The target was a DUF2461 domain-containing protein from Acanthopleuribacteraceae.

Target sequence: MAFLSEEFFRFFEELQSNNRKEWFHENKKRYERFVKKPFTELVQVMITLISNEGPALSVVPKEAMFRINRDIRFAKDKTPYKTHMGANVAPDGRKCKIPGFYFQVGSGGVMVAGGSYMLDKDSLYKVRQAIAKDPEALDEVLASKGFRDAFGEIKGDANKVLPKEFKEVREQQPLIARKQFYYSVELPAEEALRDDLPDRLLELYRAGKPVNLYLREALTV

Starting minibinder sequence: MIEIIIYGIKNGDRKELRKFLDSLLRDLLKRGSTEENRKDIKIVVKLLVAIDEGKDKKELIKDLLN

Modelled complex:
């Protein structure tokens, strides 16, 4: 039995053309029944599946799930709602600072992401220190067949100028110049309607795990 | 399974029921994705979500039996 139905996607298709508070409130029962509740159930399954892989997670779905509301306080685009549901499965849920398992489902299909997208100055320094200490270790993690097959290459913007201590390492490991170390993949929307969606997401979790573990190790020094 | 869950709803507190259903879901998911097992998984997951939404014992039993 699938968690998500065609009505999940119909809601988001209509929301995309009617992204206003009045329309959302008129359609709130559809949102609760066909979007929020089924997605919450999927998130609970993913928490439990990932927790079974270890270490155990105590997070509950509401702590992992992002709100459908956009933060528009400083945005040029004032549309109030996202066109997807998203969750970050990690020890501290959606606010977790160490790499977690992010997934979303919406009008664009399924998207899965992991690694480190938002690294503050101190965290970035720690990741660069780990790279400098053993530049080949990062290559070995990224070369795993599972990771390459699922996600391809690691993503992220780079700094043009590096601190002096990292400049020489850049010749050996160019990735030390990056300020983000993340991965992602998109799946077609029809995959979200399958009853094996949780198994597919778990495969992607396993494929990204070596990168997440590398980054978690670097961030805990 | 249903009888044990009904007993837990009637006699356990909300926190202990949540722990019990978590443990049950963990075990069900380790068994894999048979058609009958998927049905049990869906029932337990619906109850976990209902508990987190604050549904009372009567509402939980209704959800379990439907």

All structures and binding changes described here were predicted by computation, not observed in experiments.

## Round 1: position 53

For the edit of binder glutamate 53 to lysine, the prediction was that binding deteriorated. Glu53, on the binder's third helix, had formed a salt bridge with target Lys37, whereas the lysine only grazed target Glu32. Removing the acid opposite a basic residue probably explained the loss, and the starting sequence remained the working design.

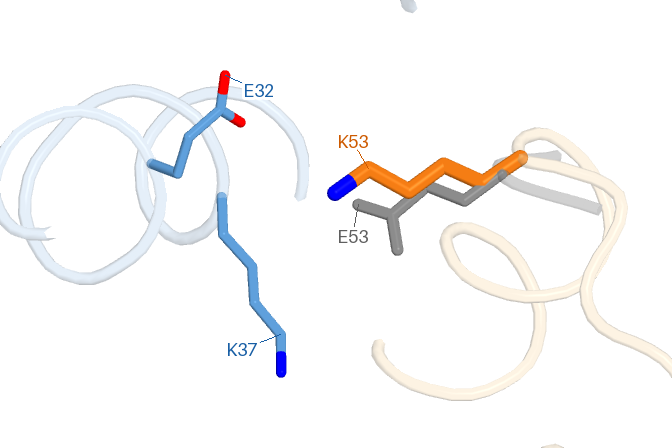
Glutamate 53 to lysine, with the old side chain in gray, the new one in orange, and target Glu32 and Lys37 in blue. Throughout, dashed lines are the polar contacts of just the one model drawn; the text counts only contacts that most of the models share.

## Round 2: positions 29, 42 and 53

Following leucine 29 to tryptophan, lysine 42 to threonine and glutamate 53 to glutamine, the binder was predicted to bind far more weakly. Leu29, on the second helix, had rested against target Val45, Thr48 and Leu49. Tryptophan gave up Thr48, reached target Pro198 and hydrogen-bonded to Asp199. The other edits removed salt bridges to target Glu41 and Lys37, so the cost could not be assigned to one position. None was kept.

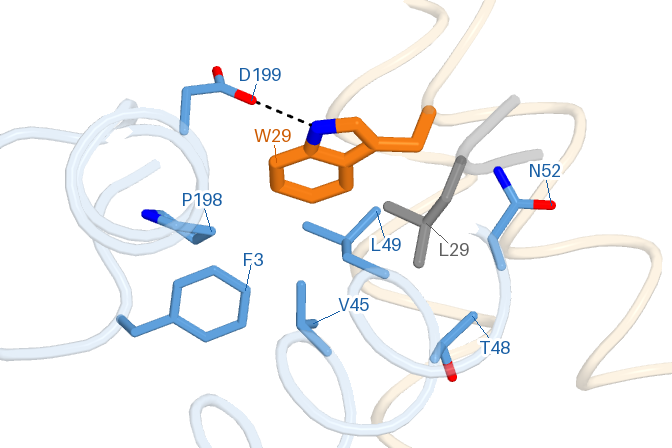
Leucine 29 to tryptophan, with target Val45, Thr48, Leu49, Pro198 and Asp199.

## Round 3: positions 18, 39 and 42

With arginine 18 to tryptophan, lysine 39 to glutamate and lysine 42 to glycine, the modelled binder appeared to bind less tightly, and the edits were dropped. Trp18 lost the arginine's hydrogen bond to target Gln44. Gly42 had no side chain to pair with target Glu41 or lie against Met1 and Phe3. Either loss could have mattered, while position 39 made no lasting contact in either form.

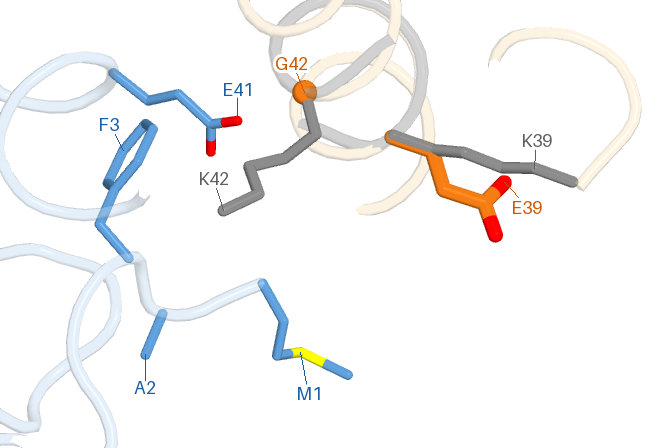
Lysine 42 to glycine and lysine 39 to glutamate, with target Met1, Ala2, Phe3 and Glu41.

## Round 4: position 46

With lysine 46 to arginine in place, the binder roughly matched the working design in predicted binding. This third-helix lysine had only brushed target Glu41, and arginine brushed both Glu41 and Lys37. Keeping the charge at a marginal contact apparently changed little, and lysine stayed.

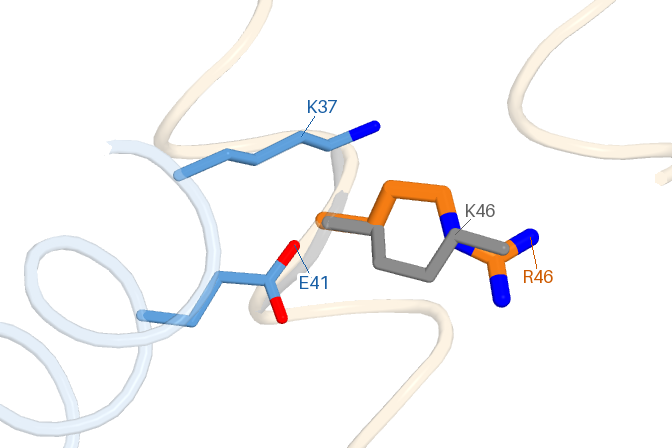
Lysine 46 to arginine, with target Lys37 and Glu41.

## Round 5: positions 26, 38 and 45

After arginine 26 to serine, arginine 38 to tryptophan and valine 45 to alanine, the binder showed a gain in predicted affinity, and all three edits entered the working design. On the second helix, Ser26 gave up the arginine's contacts with target Thr48 and Ser51, but kept the backbone hydrogen bond with Asn52 and added further hydrogen bonding to that residue.

On the third helix, Trp38 exchanged a salt bridge with target Asp195 for packing against Phe3 and Pro198, whose nonpolar rings suit an indole. Binder Ala45 made lighter contact than the valine had, and binder Lys42 gained a hydrogen bond to the backbone of target Met1. The aromatic packing was a plausible source of the gain, but no edit was tested alone.

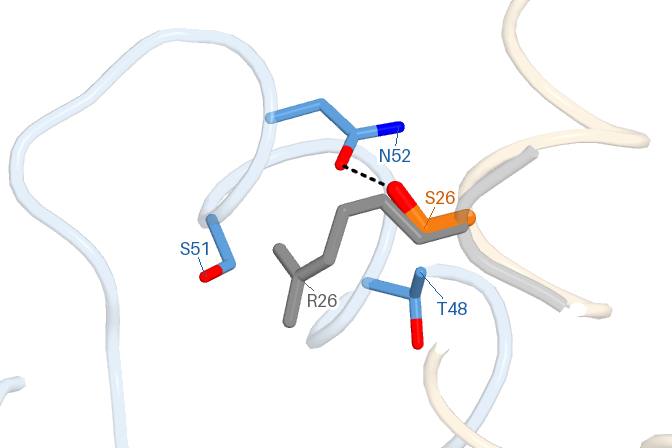
Arginine 26 to serine, with target Thr48, Ser51 and Asn52.

## Round 6: positions 26, 48 and 52

For serine 26 to asparagine, leucine 48 to aspartate and aspartate 52 to isoleucine, the computed result was a sharp deterioration in binding. Asn26 still hydrogen-bonded to target Asn52 but lost the backbone bond. Asp48 put a charge where leucine had lain against target Gln44, possibly at a cost in desolvation, and binder Arg18 lost its bond to that glutamine. Ile52 gained contact with target Val60, but the set was discarded.

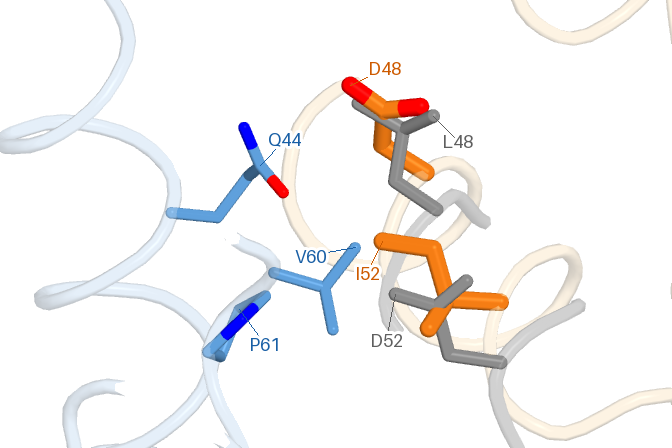
Aspartate 52 to isoleucine and leucine 48 to aspartate, with target Gln44, Val60 and Pro61.

## Round 7: position 29

Following leucine 29 to glycine, the binder was predicted to bind about as strongly as before. Glycine surrendered the leucine's packing against target Val45, Thr48 and Leu49. However, binder Ile41 now met target Val45, and binder Trp38 met target Asp199, which may have compensated. The working design kept leucine.

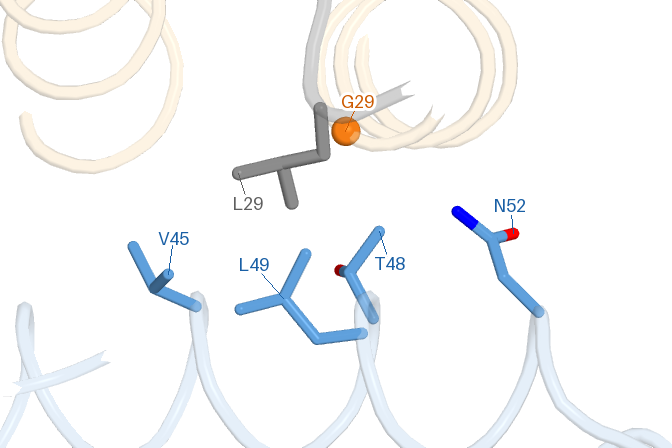
Leucine 29 to glycine, with target Val45, Thr48, Leu49 and Asn52.

## Round 8: positions 22, 26 and 46

With aspartate 22 to serine, serine 26 to valine and lysine 46 to isoleucine, the modelled binder appeared to bind much less tightly, and the edits were set aside. Position 22 remained peripheral, and Ile46 settled against target Glu41. Val26 touched target Asn52 but lost the serine's hydrogen bonds, and binder Lys30 also left that asparagine. Replacing a hydroxyl with a branched hydrocarbon beside an amide may have contributed.

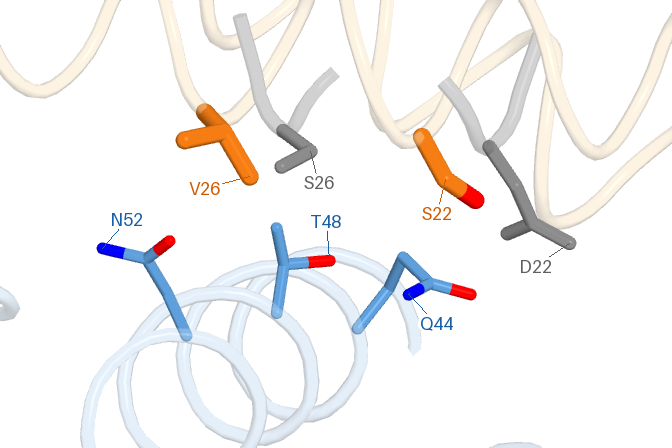
Serine 26 to valine and aspartate 22 to serine, with target Gln44, Thr48 and Asn52.

## Round 9: positions 49, 52 and 53

With valine 49 to isoleucine, aspartate 52 to glutamine and glutamate 53 to arginine in place, the binder fell far below the working design in predicted binding. It could not be placed reliably on the target, so its new contacts were unknown. Val49 had fitted against target Thr40 and Glu41, and Glu53 had paired with target Lys37. Extra bulk and a reversed charge were possible causes, and no edit was retained.

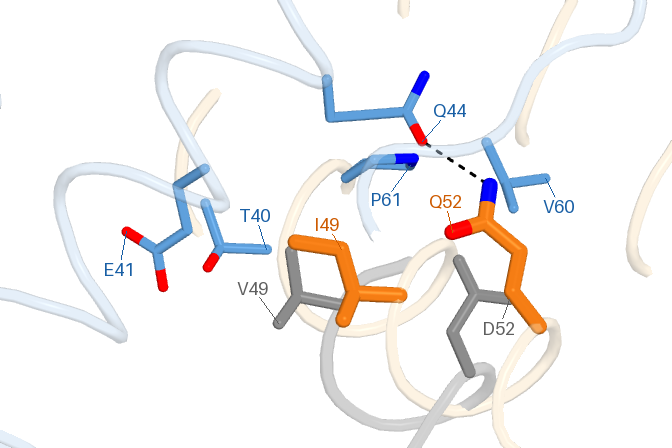
Valine 49 to isoleucine and aspartate 52 to glutamine, with target Thr40, Glu41, Gln44, Val60 and Pro61.

## Round 10: positions 25, 46 and 55

After leucine 25 to alanine, lysine 46 to leucine and lysine 55 to arginine, the binder showed a large loss in predicted affinity, and the working design stood. Leu25, on the second helix, had covered target Gln44 and Thr48, whereas alanine scarcely reached Thr48. Leu46 lay against target Glu41, and loop residue 55 no longer held a positive charge near target Lys37. Those changes looked benign, leaving the lost packing as the likeliest, though unproven, cause.

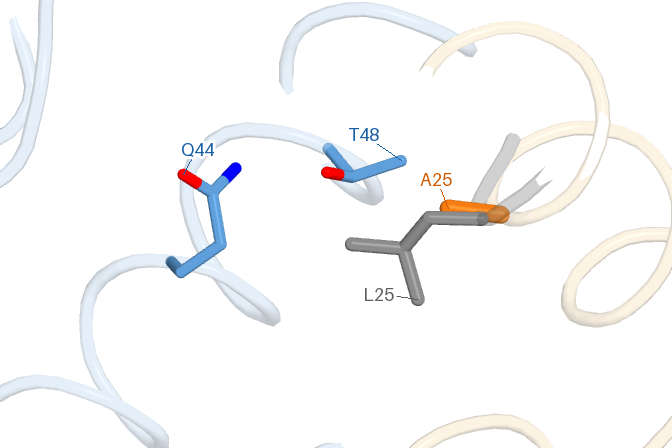
Leucine 25 to alanine, with target Gln44 and Thr48.

## Round 11: position 7

For tyrosine 7 to lysine, the prediction was that binding improved, and the edit joined the working design. Neither residue, on the binder's first helix, made a persistent contact with the target, so the contacts did not explain the gain.

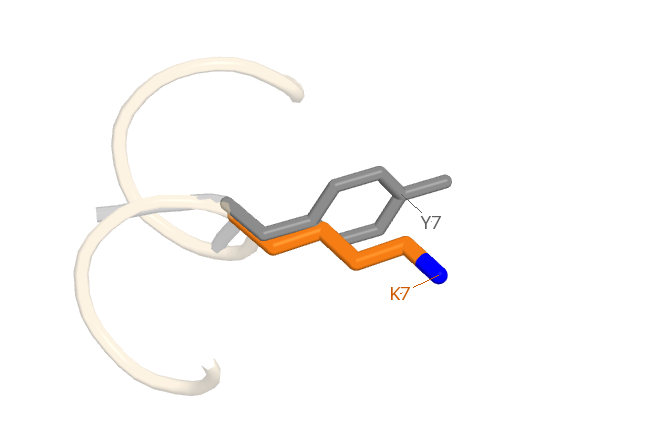
Tyrosine 7 to lysine, with no target residue near enough to be drawn.

## Round 12: positions 22, 30 and 53

Following aspartate 22 to tyrosine, lysine 30 to tyrosine and glutamate 53 to valine, the binder was predicted to bind more weakly. Tyr22 gained packing against target Thr48, but Tyr30 only skimmed target Asn52, where the lysine had rested. Val53 removed the acid near target Lys37, although that contact was by then faint. The losses seemingly outweighed the new packing, and the edits were dropped.

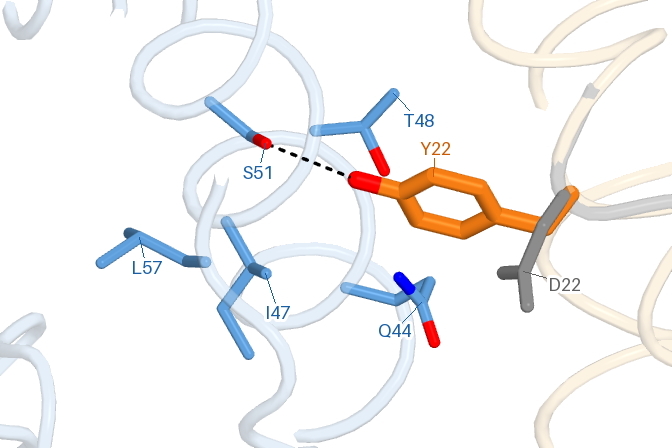
Aspartate 22 to tyrosine, with target Gln44, Ile47, Thr48, Ser51 and Leu57.

## Round 13: positions 18, 29 and 45

With arginine 18 to lysine, leucine 29 to valine and alanine 45 to proline, the modelled binder appeared to bind far less tightly, and nothing was carried forward. No dependable arrangement of the complex emerged. Proline lacks the backbone hydrogen that a helix needs and may have disrupted the third helix, though the other edits also put contacts with target Gln44, Val45, Thr48 and Leu49 at risk.

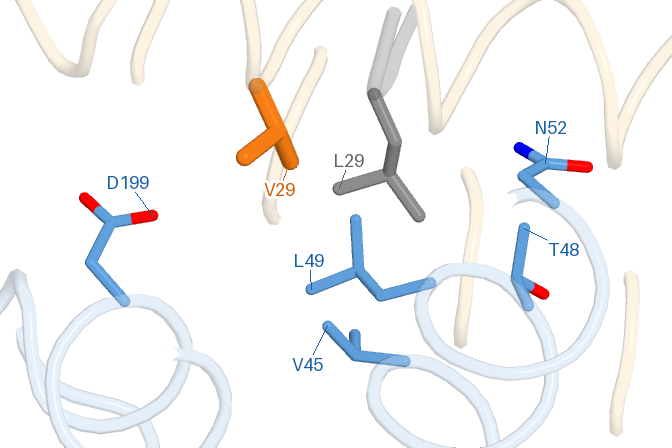
Leucine 29 to valine, with target Val45, Thr48, Leu49, Asn52 and Asp199.

## Round 14: position 46

With lysine 46 to arginine in place, this time on the updated sequence, the binder about matched the working design in predicted binding. Arginine lay more fully against target Glu41 than lysine had, but the closer contact brought no clear benefit and the edit was not adopted.

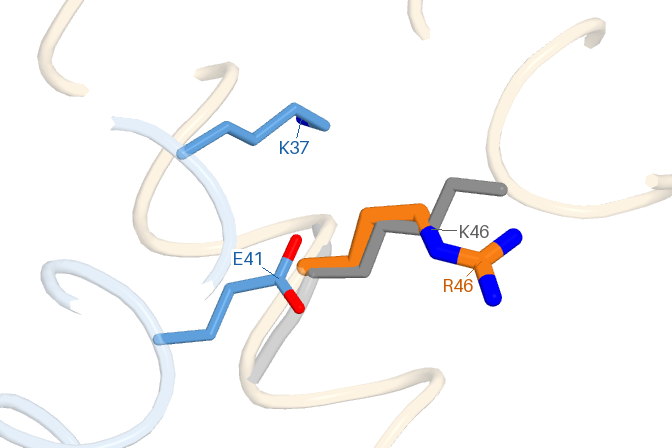
Lysine 46 to arginine, with target Lys37 and Glu41.

## Round 15: position 46

After lysine 46 to glutamine, the binder showed near parity with the working design in predicted affinity. The neutral glutamine also rested against target Glu41, suggesting that a positive charge here contributed little despite the neighbouring acid. Lysine again stayed.

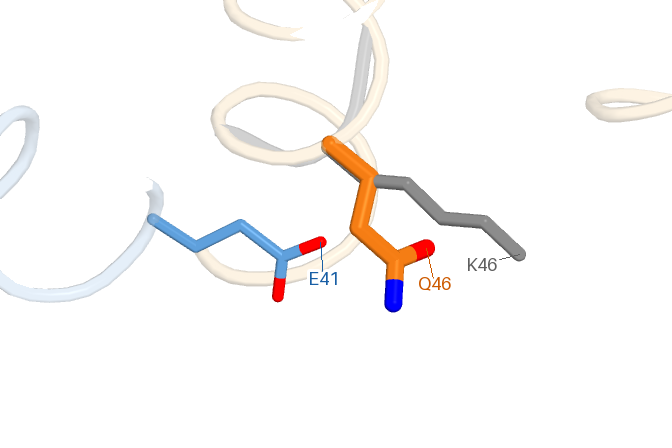
Lysine 46 to glutamine, with target Glu41.

## Round 16: position 29

For leucine 29 to methionine, the computed result was that binding deteriorated greatly, so leucine remained. Methionine kept target Val45 and Leu49 but lost Thr48. Target Asn52 also lost its backbone hydrogen bond with binder Ser26 and its packing with binder Lys30. Since glycine had been tolerated earlier, the longer side chain may have done harm by unsettling its neighbours, more than by losing contact itself.

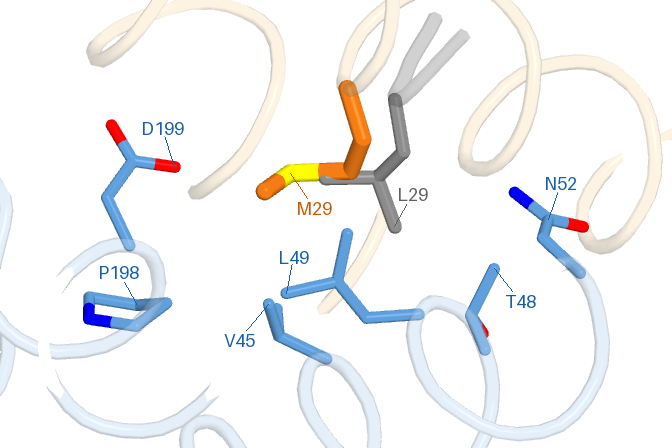
Leucine 29 to methionine, with target Val45, Thr48, Leu49 and Asn52.

## Round 17: positions 29, 33 and 45

Following leucine 29 to glutamine, serine 33 to leucine and alanine 45 to glutamine, the binder was predicted to bind far more weakly, and the edits were discarded. Its position on the target was too uncertain to read contacts from. Glutamine 29 may have suited the nonpolar target Val45 and Leu49 poorly, and glutamine 45 may have crowded the interface. Leucine 33 also lacked the hydroxyl of the serine, which had hydrogen-bonded to target Asp199.

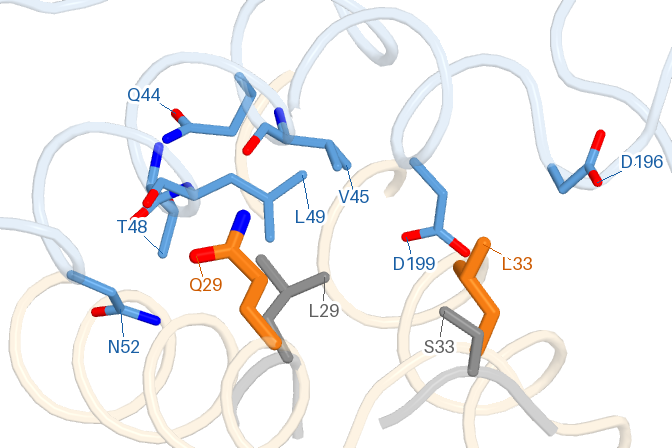
Leucine 29 to glutamine and serine 33 to leucine, laid onto the earlier design's pose, with target Val45, Thr48, Leu49 and Asp199.

## Round 18: position 33

With serine 33 to arginine, the modelled binder appeared to bind more tightly, and the edit was kept. From the loop between the second and third helices, arginine lay against target Asp199 and formed a salt bridge in place of the serine's hydrogen bond. Binder Trp38 also gained packing against target Asp196 and Asp199. A long, positive side chain probably complemented this acidic patch better than a short, neutral one.

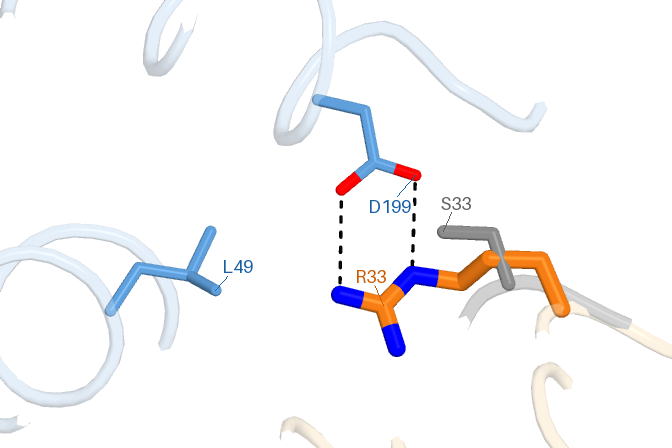
Serine 33 to arginine, with target Leu49 and Asp199.

## What the predictions favored

The best design carried Lys7, Ser26, Arg33, Trp38 and Ala45, and was predicted to bind far better than the start, with a confidently modelled interface.

Final sequence: MIEIIIKGIKNGDRKELRKFLDSLLSDLLKRGRTEENWKDIKIVAKLLVAIDEGKDKKELIKDLLN

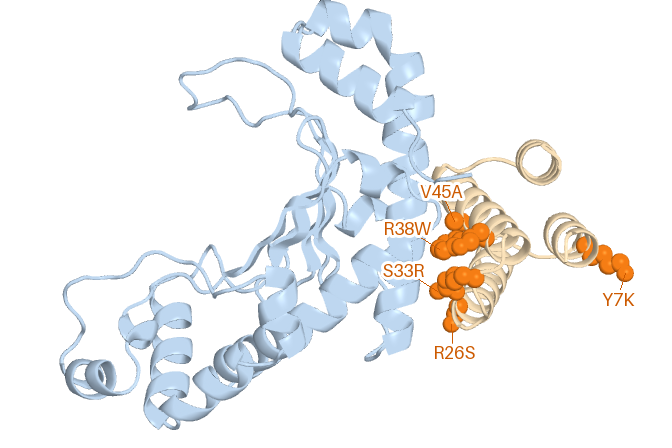
The final complex, with the target in pale blue, the binder in pale orange and the side chains that differ from the start as orange spheres.

Along the target helix running from Lys37 to Asn52, the predictions favored aliphatic packing flanked by polar contacts. Binder Leu25, Leu29, Leu48 and Val49 supplied the packing. Binder Arg18 hydrogen-bonded to target Gln44, the small, polar Ser26 joined Lys30 in holding target Asn52, and an acid at binder position 53 paired with target Lys37. Beside that helix, the favored design set an aromatic ring at position 38 against target Phe3 and Pro198, a lysine at 42 against the target's amino terminus, and an arginine at 33 against target Asp199. Only Arg33 and the unexplained Lys7 gave predicted gains as single edits, while position 46 accepted lysine, arginine or glutamine about equally.

The predictions most directly disfavored lysine at binder position 53 and methionine at 29, even though glycine at 29 was tolerated. Less certainly, because the edits came in groups, they argued against shortening Leu25 or Lys42, replacing Ser26 with valine or asparagine, placing a charge at 48, or putting proline within the third helix.